# Nanobody variants against the heme-degrading monooxygenase IsdI

A single tryptophan lies in the targeted site on IsdI, a heme-degrading monooxygenase from Exiguobacterium. It sits on a helix, within a surface that also takes in β-strands and a long loop. The binder was a 121-residue nanobody (VHH). All structures and binding outcomes described here were computed, and none was measured.

Target sequence: MWIVMNKLDVEKGKVEAVKSRFETTKGIESMDGFIRMQVLTDTSDETKDQVVIMTTWRDAASFENWRDSGAYKHAHKKRDDGTSDVKPIVLGNTVSQYEVAIEHGASTNHV

Starting nanobody: EVQLVESGGGLVQPGGSLTLSCAASGSNFHFFIMAWYRQAPGKKRELVAGIAFYIFTYYMDSVKGRFTISRDNAKNSVYLQMNSLRAEDTAVYYCTARESHYPNRPGREYWGQGTLVTVSS

Predicted complex (target, then binder):
Amino acid sequence: MWIVMNKLDVEKGKVEAVKSRFETTKGIESMDGFIRMQVLTDTSDETKDQVVIMTTWRDAASFENWRDSGAYKHAHKKRDDGTSDVKPIVLGNTVSQYEVAIEHGASTNHV
Amino acid sequence: EVQLVESGGGLVQPGGSLTLSCAASGSNFHFFIMAWYRQAPGKKRELVAGIAFYIFTYYMDSVKGRFTISRDNAKNSVYLQMNSLRAEDTAVYYCTARESHYPNRPGREYWGQGTLVTVSS
């Protein structure tokens, strides 16, 4: 399994605006080798917020096929949250990737 | 190193349309934060539209409903569809790319050379 973390630097106070964009998927859920997406938030820093888009894939090739495809194409119209006097709410990002070496699941009490 | 090549500028009548294109070199285009800036003579450069990861779009107020930013990761390209053009849209338009940071390497910001859009009757 392959994990990709796209850590977004977000303007302080804008986490809800950023995370709300992930309430509706745009076709990633249908990609071959896609396993899950988790959207993580951190508001502990005084100057900025963070949102991490963590995706889990069968392997790196599955992720690379999605990354390089047009499958997650732009919607037909702009969002209503852009303004002339408001800077973009995503200030930058850091990308990291990991192979899952070891995984432990929760115990279930099935008989 | 990323290079940005802009095209599609030109002369157009008020109410007309143009499509600006920007082709980027390199890999990992999906993670780039792409934007269009413009600068008219004697004016400050202003952010017109931005797009990150297909899902975060930004538009300045005066272009909302008229301009649409989009990207195509298969072609390493970003587009600005400009409809209902007005005289005040006359400017040099610049494509920009902000590269993602990686744990061992900071990302950089890249600018195209600009493409002139003239809206005149």
């Amino acid at each position: 399994m392959w994990i990709v973390m796209n850590k977004l630097d977000v303007e302080k106070g804008k986490v809800e605006a950023v995370k709300s964009r992930f309430e509706t998927t745009k076709g990633i859920e249908s990609m071959d080798g896609f396993i899950r997406m988790q959207v993580l938030t951190d508001t502990s820093d005084e100057t900025k917020d963070q949102v991490v888009i963590m995706t889990t894939w069968r392997d790196a090739a599955s992720f690379e096929n999605w990354r390089d495809s047009g499958a997650y194409k732009h919607a037909h119209k702009k969002r209503d949250d852009g303004t002339s006097d408001v800077k973009p709410i995503v200030l930058g990002n850091t990308v990291s990737q990991y192979e899952v070496a070891i995984e432990h699941g929760a115990s279930t009490n099935h008989v | 190193e990323v290079q940005l090549v802009e095209s599609g500028g030109g002369l157009v009548q008020p109410g007309g349309s143009l499509t600006l294109s920007c082709a980027a070199s390199g890999s990992n285009f999906h993670f780039f934060i792409m934007a269009w800036y413009r600068q008219a003579p004697g004016k400050k450069r202003e952010l017109v539209a931005g797009i990150a990861f297909y899902i975060f779009t930004y538009y300045m107020d005066s272009v909302k409903g008229r301009f649409t930013i989009s990207r195509d990761n298969a072609k390493n390209s970003v587009y600005l569809q400009m409809n209902s053009l007005r005289a005040e849209d006359t400017a040099v338009y610049y494509c920009t790319a902000r590269e993602s940071h990686y744990p061992n390497r900071p990302g950089r910001e890249y600018w195209g050379q600009g493409t002139l859009v003239t809206v005149s009757s």

Residues are numbered sequentially along each chain, without an antibody numbering scheme. In the starting model, CDR1 lay against target N6, F63, W66 and R67, CDR2 reached target L8, V18, R21 and F22, and CDR3 ran along the target strand from L91 to S96. Each candidate was made from, and compared with, the best design at that point, called the parent.

## 1. Y102→T

Y102→T in CDR3 was predicted to improve binding. The tyrosine had rested on target V95, whereas threonine only grazed T94 and V95, and binder S100 lost its contact with target N93. These reduced contacts do not explain the gain, although they suggest that the ring was dispensable. The candidate became the parent.

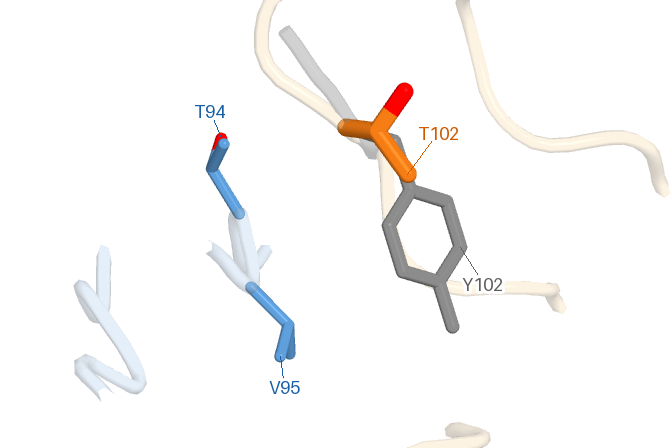
Y102→T beside target T94 and V95, with the old side chain in gray, the new one in orange and target residues in blue. Throughout, dashed lines are the polar contacts of just the one model drawn; the text goes by what most predictions agree on, which may be fewer bonds.

## 2. F56→D and R98→K

Together, F56→D in CDR2 and R98→K in CDR3 were predicted to be neutral. Aspartate exchanged the phenylalanine's packing against target V18, R21, F22 and V90 for a salt bridge to R21, while lysine preserved the hydrogen bond to the backbone of target L91. The charge pair may have offset the lost packing, but the two mutations' effects could not be separated. Neither was retained.

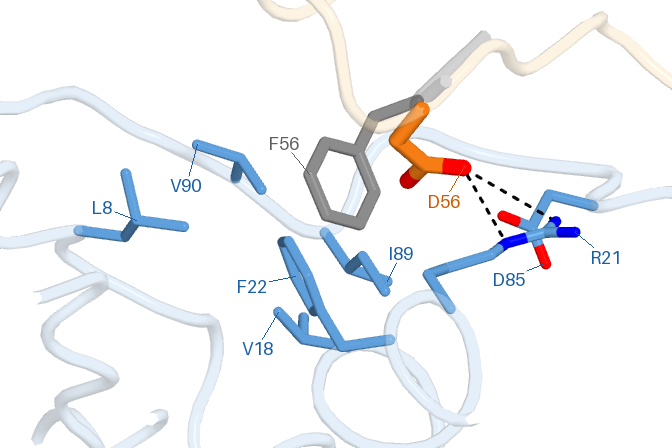
F56→D among target residues including V18, R21, F22 and V90.

## 3. F56→R

With F56→R, predicted affinity was far lower. The phenylalanine had occupied the mostly hydrophobic patch formed by target V18, R21, F22 and V90, and the arginine variant could not be placed reliably. A positive charge would plausibly suit neither the nonpolar side chains nor the neighbouring target arginine. The parent was kept.

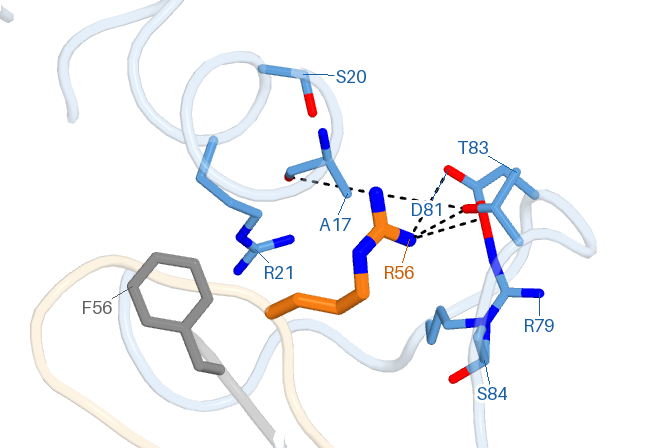
F56→R with nearby target residues including S20, R21, R79 and D81.

## 4. F31→L and F53→Y

The combination of F31→L in CDR1 and F53→Y in CDR2 was predicted to be strongly deleterious. In the parent, binder F31 lay against target N6, F63 and V95 and made a backbone hydrogen bond to N93, while binder F53 contacted target L8 and N93. No dependable arrangement emerged for the double mutant, and this candidate alone could not assign the loss to either change. Both were discarded.

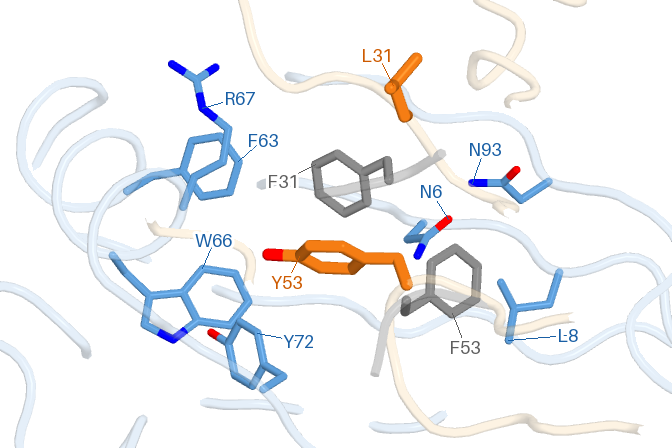
F31→L and F53→Y superimposed on the parent's pose, near target N6, L8, F63 and N93.

## 5. H101→L

H101→L in CDR3 scored far below the parent and was dropped. The histidine had paired its backbone with those of target N93 and V95, in the manner of an adjoining β-strand, and laid its side chain on T94. The variant's binding geometry was uncertain. Because leucine can form the same backbone bonds, the result suggests that the flat, polar imidazole helped to hold this segment in place.

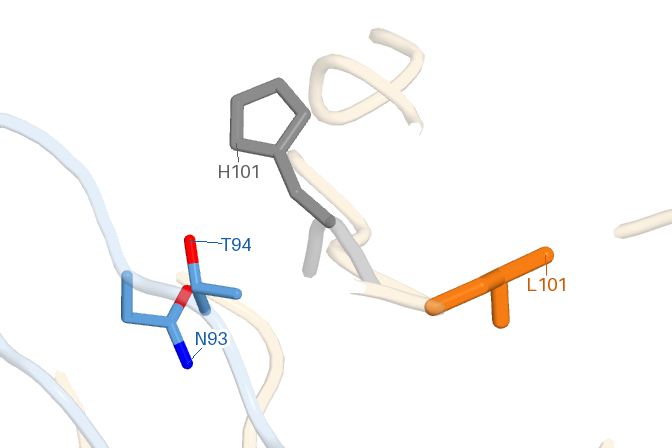
H101→L next to target N93 and T94.

## 6. F53→H and S100→V

Introducing F53→H in CDR2 with S100→V in CDR3 was predicted to impair binding severely. The phenylalanine had contacted target L8 and N93, and the serine had only skimmed N93 and V95. The candidate yielded no trustworthy complex. A more polar ring beside target L8, or a β-branched residue beside the paired strand, could have been responsible, but neither was tested alone. The parent was unchanged.

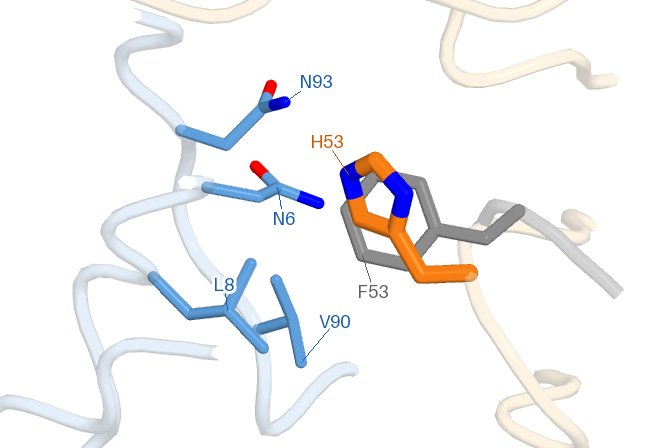
F53→H overlaid on the parent's pose, with target N6, L8, V90 and N93.

## 7. H30→V and I33→Q

Two CDR1 mutations, H30→V and I33→Q, left predicted affinity about the same. Valine kept the histidine's contacts with target W66 and R67 but no longer reached Y72. Isoleucine had sat on target G92, whereas glutamine brushed the stretch from V90 to N93. The interface apparently tolerated lighter contact at both positions, at least with this pair of residues. The mutations were not carried forward.

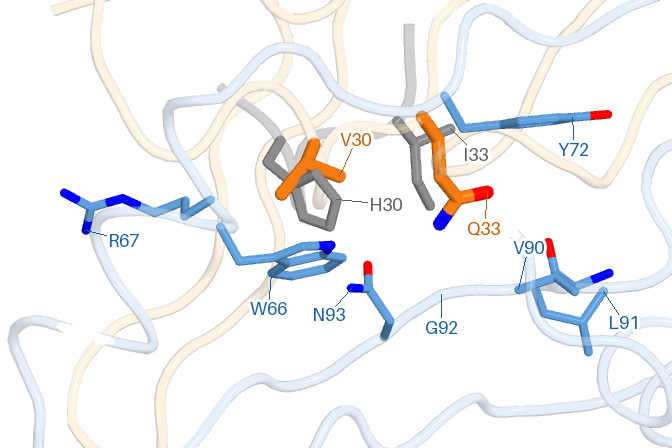
H30→V and I33→Q with target W66, R67, Y72 and V90 to N93.

## 8. F31→L

The modelled interaction became much weaker with F31→L alone. Phenylalanine had fitted against target N6, F63 and V95, and with leucine the nanobody had no well-defined placement. A smaller, branched side chain probably could not reproduce the ring's fit beside target F63. This mutation was enough to account for a loss like that of candidate 4, leaving the effect of F53→Y unknown. The parent kept F31.

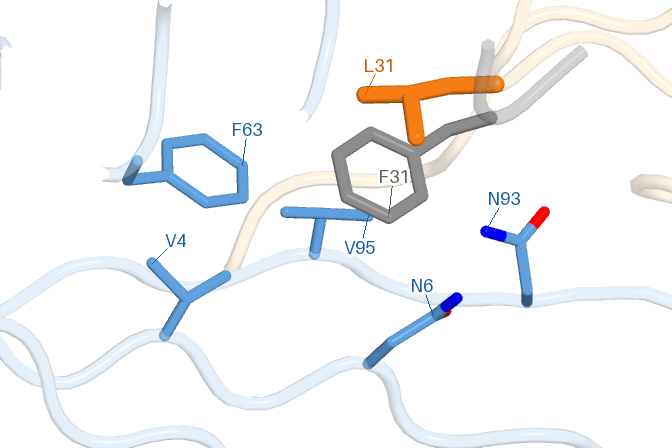
F31→L surrounded by target V4, N6, F63, N93 and V95.

## 9. F56→I

F56→I was predicted to be neutral. Isoleucine maintained contact with target F22 and V90 but gave up V18 and R21. Nearby, binder A52 gained contact with target V90, and binder F53 moved from target L8 and N93 to F22 and the target's own I53. This repacking may have allowed a smaller hydrophobic residue to substitute for the ring. The mutation was not adopted.

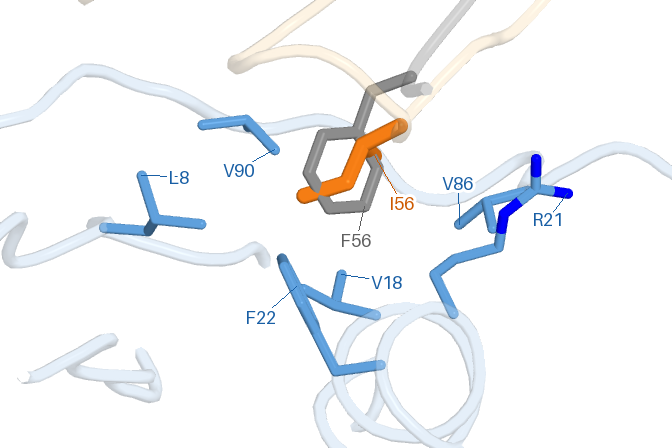
F56→I with target residues including V18, R21, F22 and V90.

## 10. T57→N

The CDR2 mutation T57→N scored about level with the parent. Threonine had made only glancing contact with target H76, S84 and D85, and asparagine found no consistent partner. In this parent, exchanging one small polar residue for another evidently disturbed little. Threonine was retained.

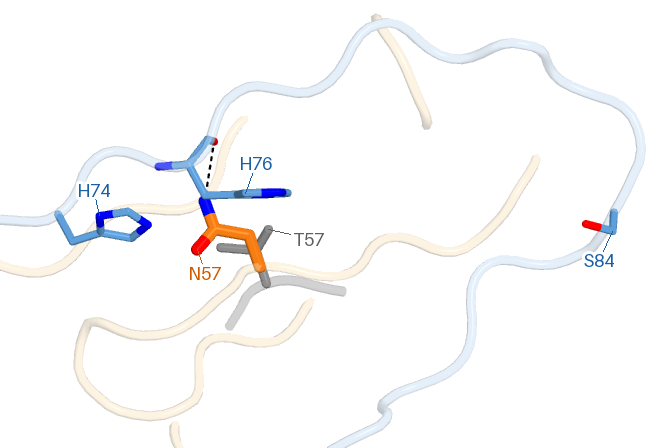
T57→N near target H74, H76 and S84.

## 11. Y58→S and Y59→L

The adjacent CDR2 mutations Y58→S and Y59→L were predicted to be beneficial. Binder Y58 had contacted target V86, K87 and P88, whereas serine met D85, K87 and P88. Leucine kept the contact that Y59 had made with target S84 and added a backbone-to-backbone hydrogen bond with D85. Binder D61 also reached target V86, and binder S100 settled against target N93 and V95.

Removing two bulky rings may have let CDR2 lie closer to the target loop, although neither mutation can be credited separately. Both passed into the new parent.

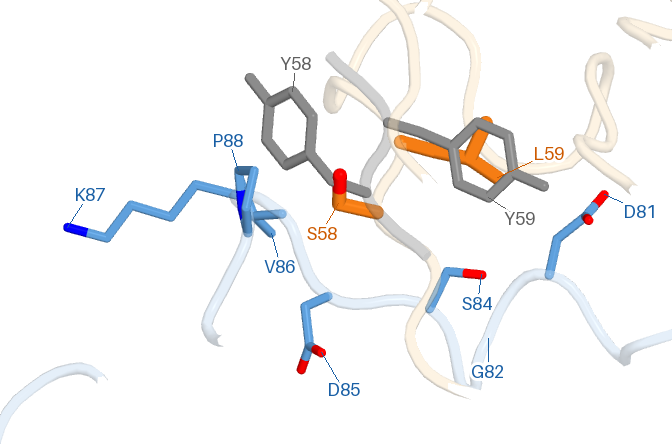
Y58→S and Y59→L alongside target residues including S84 to P88.

## 12. F31→L

In the updated parent, F31→L was predicted to impair binding greatly. Phenylalanine had contacted target N6, F63, R67 and V95, with a backbone hydrogen bond to N93, but leucine kept only R67. The nanobody shifted, separating binder N28 from target R67 and binder H30 from target W66. New contacts, including a salt bridge from binder K64 to target D85, did not compensate. As in candidate 8, the ring appeared to anchor CDR1, and it was kept.

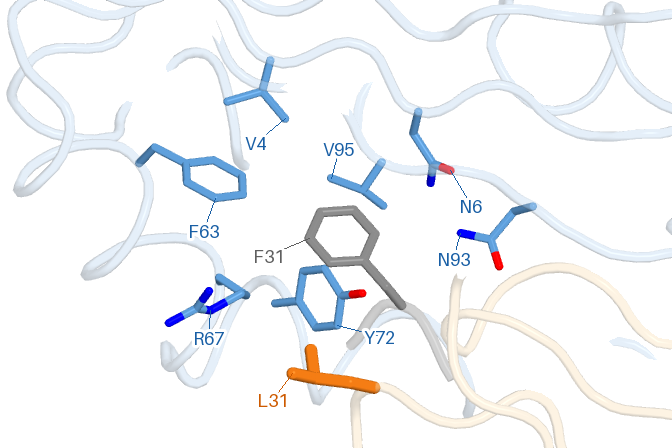
F31→L amid target residues including N6, F63, R67 and V95.

## 13. L59→I

Predicted affinity was lower with L59→I. Leucine had rested on target S84 and bonded through its backbone to that of D85, while isoleucine made only faint contact with S84, D85 and V86. The two residues are equal in size, so branching closer to the main chain may have hindered the backbone pairing. Leucine remained in the parent.

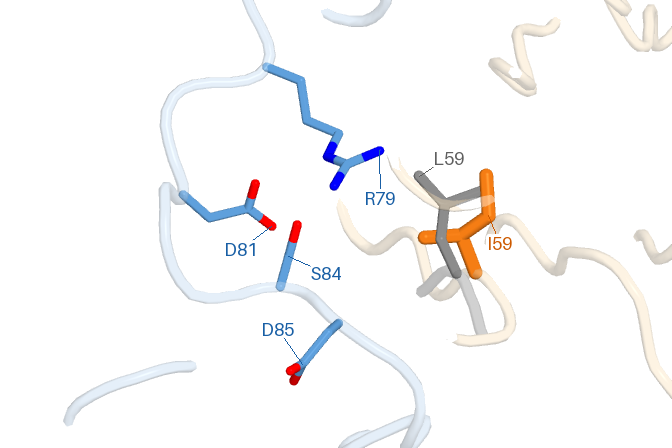
L59→I with target R79, D81, S84 and D85.

## 14. I33→N

I33→N was predicted to be highly deleterious and was rejected. Isoleucine had covered target G92, where the absence of a side chain leaves the strand accessible, and no reliable complex was obtained with asparagine. Polarity alone is an unlikely explanation, since glutamine was tolerated alongside H30→V in an earlier parent. The shorter asparagine may have held its amide in a less suitable place.

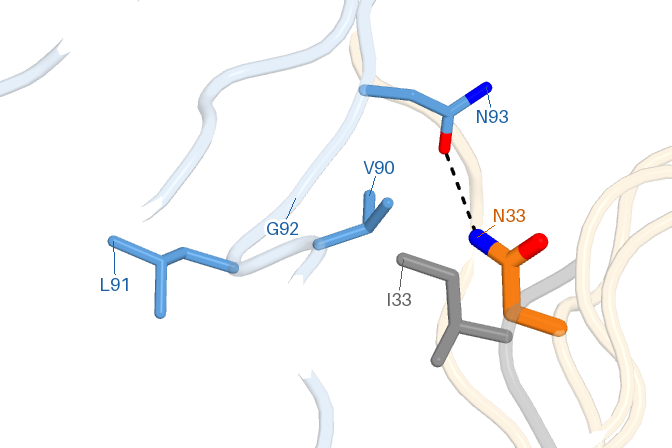
I33→N opposite target V90, L91, G92 and N93.

## 15. T57→Y

T57→Y weakened the modelled interaction. Threonine was more engaged here than in the parent of candidate 10, forming a hydrogen bond to target S84 and a backbone pairing with D85. Tyrosine instead leaned on target H76, and the nanobody moved. Binder L59 lost its bond to target D85, and binder L47 and Y54 parted from target P88 and K73, respectively. The large ring probably did not fit the close approach to the loop, and the parent stood.

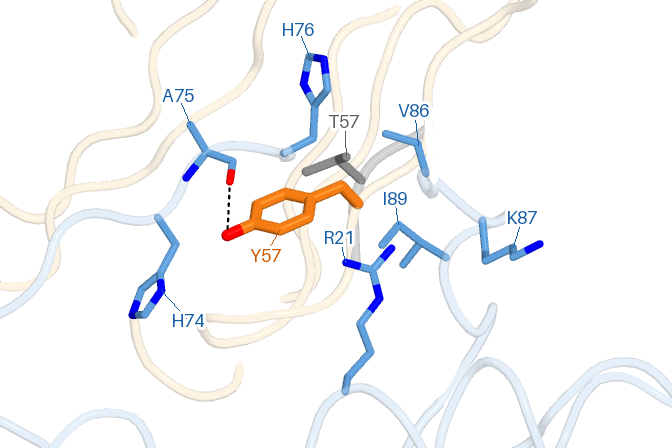
T57→Y near target residues including H74, A75, H76 and V86.

## 16. F56→D

As a single mutation, F56→D scored below the parent and was set aside. Aspartate contacted target R21 and formed a salt bridge with it, but lost the ring's packing against V18, F22, I89 and V90. The binding geometry changed, and binder I55 lost its backbone hydrogen bond to target R21. Here the charge pair apparently could not replace hydrophobic contact. Candidate 2 had a different parent and also carried R98→K, and either difference might explain its neutral result.

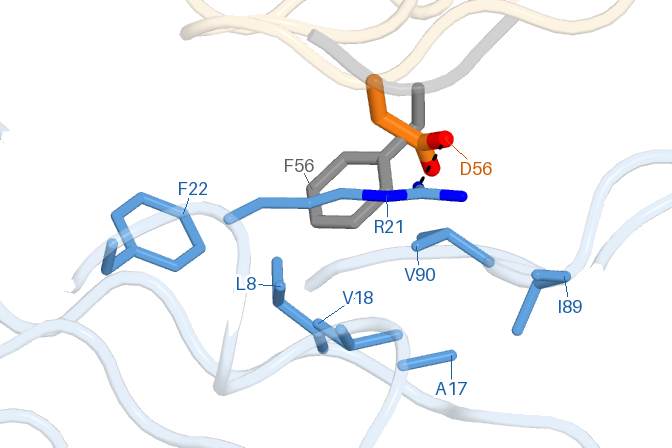
F56→D with target residues including V18, R21, F22, I89 and V90.

## 17. S100→P

Predicted affinity was higher with S100→P in CDR3. Proline contacted target N93 and V95, just as serine had. Elsewhere, binder N28 switched its hydrogen bond from target R67 to D68, and binder F31 lost contact with R67. The contacts offer no clear reason for the gain, but proline restricts the backbone and may have prepared neighbouring H101 for strand pairing. This candidate became the parent.

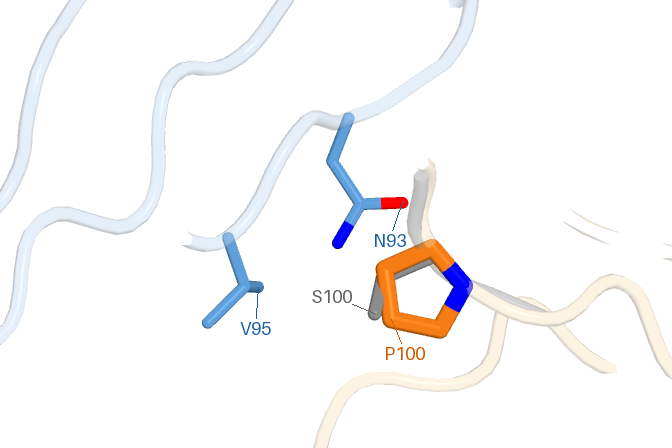
S100→P beside target N93 and V95.

## 18. L59→A

L59→A was predicted to impair binding. Alanine kept neither the leucine's contact with target S84 nor its backbone bond to D85. The loss spread along CDR2, as binder T57 gave up its hydrogen bonds to target S84 and D85 and binder S58 left target P88. With candidate 13, this suggests that both the size and the shape of leucine supported the pairing. The mutation was discarded.

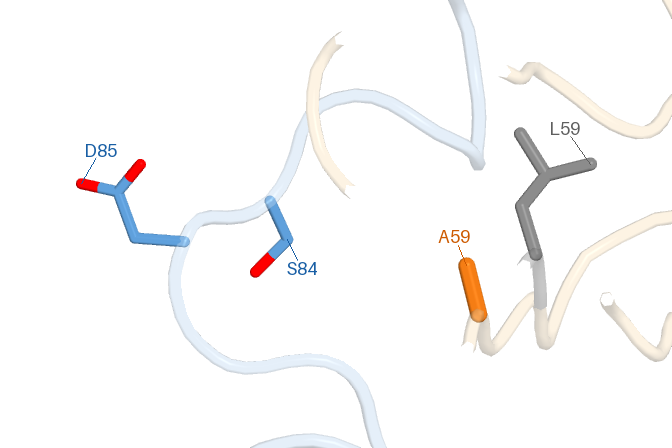
L59→A next to target S84 and D85.

## 19. F53→L

The modelled interaction was essentially unchanged by F53→L. Leucine preserved the phenylalanine's contact with target L8 but not that with N93. A nonpolar side chain against L8 therefore seemed sufficient here, in contrast to binder position 31, where the same exchange was costly. The parent was retained.

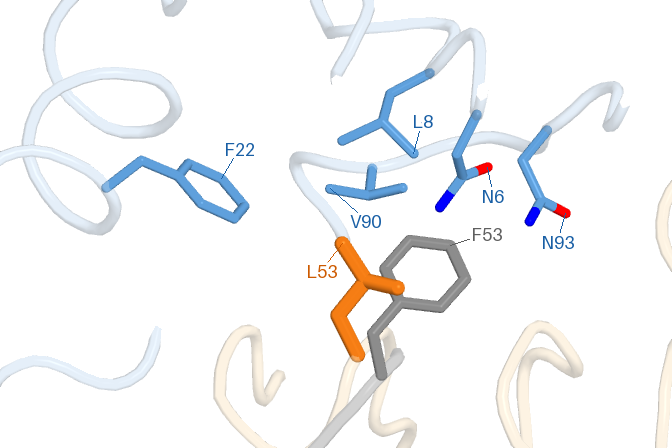
F53→L among target N6, L8, F22, V90 and N93.

## The best design and what the target favors

Candidate 17 ranked highest overall, carrying Y58→S, Y59→L, S100→P and Y102→T. It was predicted to bind far better than the starting nanobody, and its interface was modelled with moderate confidence.

Final nanobody: EVQLVESGGGLVQPGGSLTLSCAASGSNFHFFIMAWYRQAPGKKRELVAGIAFYIFTSLMDSVKGRFTISRDNAKNSVYLQMNSLRAEDTAVYYCTAREPHTPNRPGREYWGQGTLVTVSS

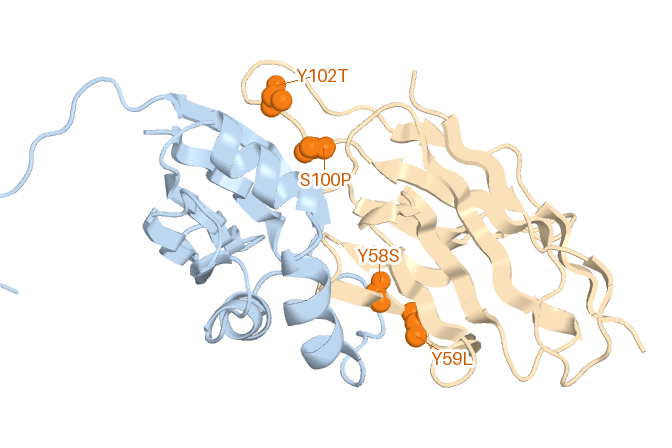
The whole final complex, with the target in pale blue, the nanobody in pale orange and side chains that differ from the start as orange spheres.

The predictions favor a binder with hydrophobic contacts from CDR1 and CDR2. Binder position 31 prefers phenylalanine against target N6, F63 and V95. Position 56 accepts phenylalanine or isoleucine against target F22 and V90, position 53 accepts phenylalanine or leucine against target L8, and isoleucine at 33 suits target G92.

They also favor backbone pairing on two parts of the target. Along its loop at S84 and D85, the preferred binder segment has small polar residues at 57 and 58, followed by leucine at 59. Along its strand from N93 to V95, the preferred segment has proline at 100, histidine at 101 and threonine at 102.

The predictions argue most strongly against leucine at binder positions 31 or 101, asparagine at 33 and arginine at 56, as well as histidine at 53 combined with valine at 100. Once CDR2 is paired with the target loop, they also disfavor aspartate at 56, tyrosine at 57, and isoleucine or alanine at 59.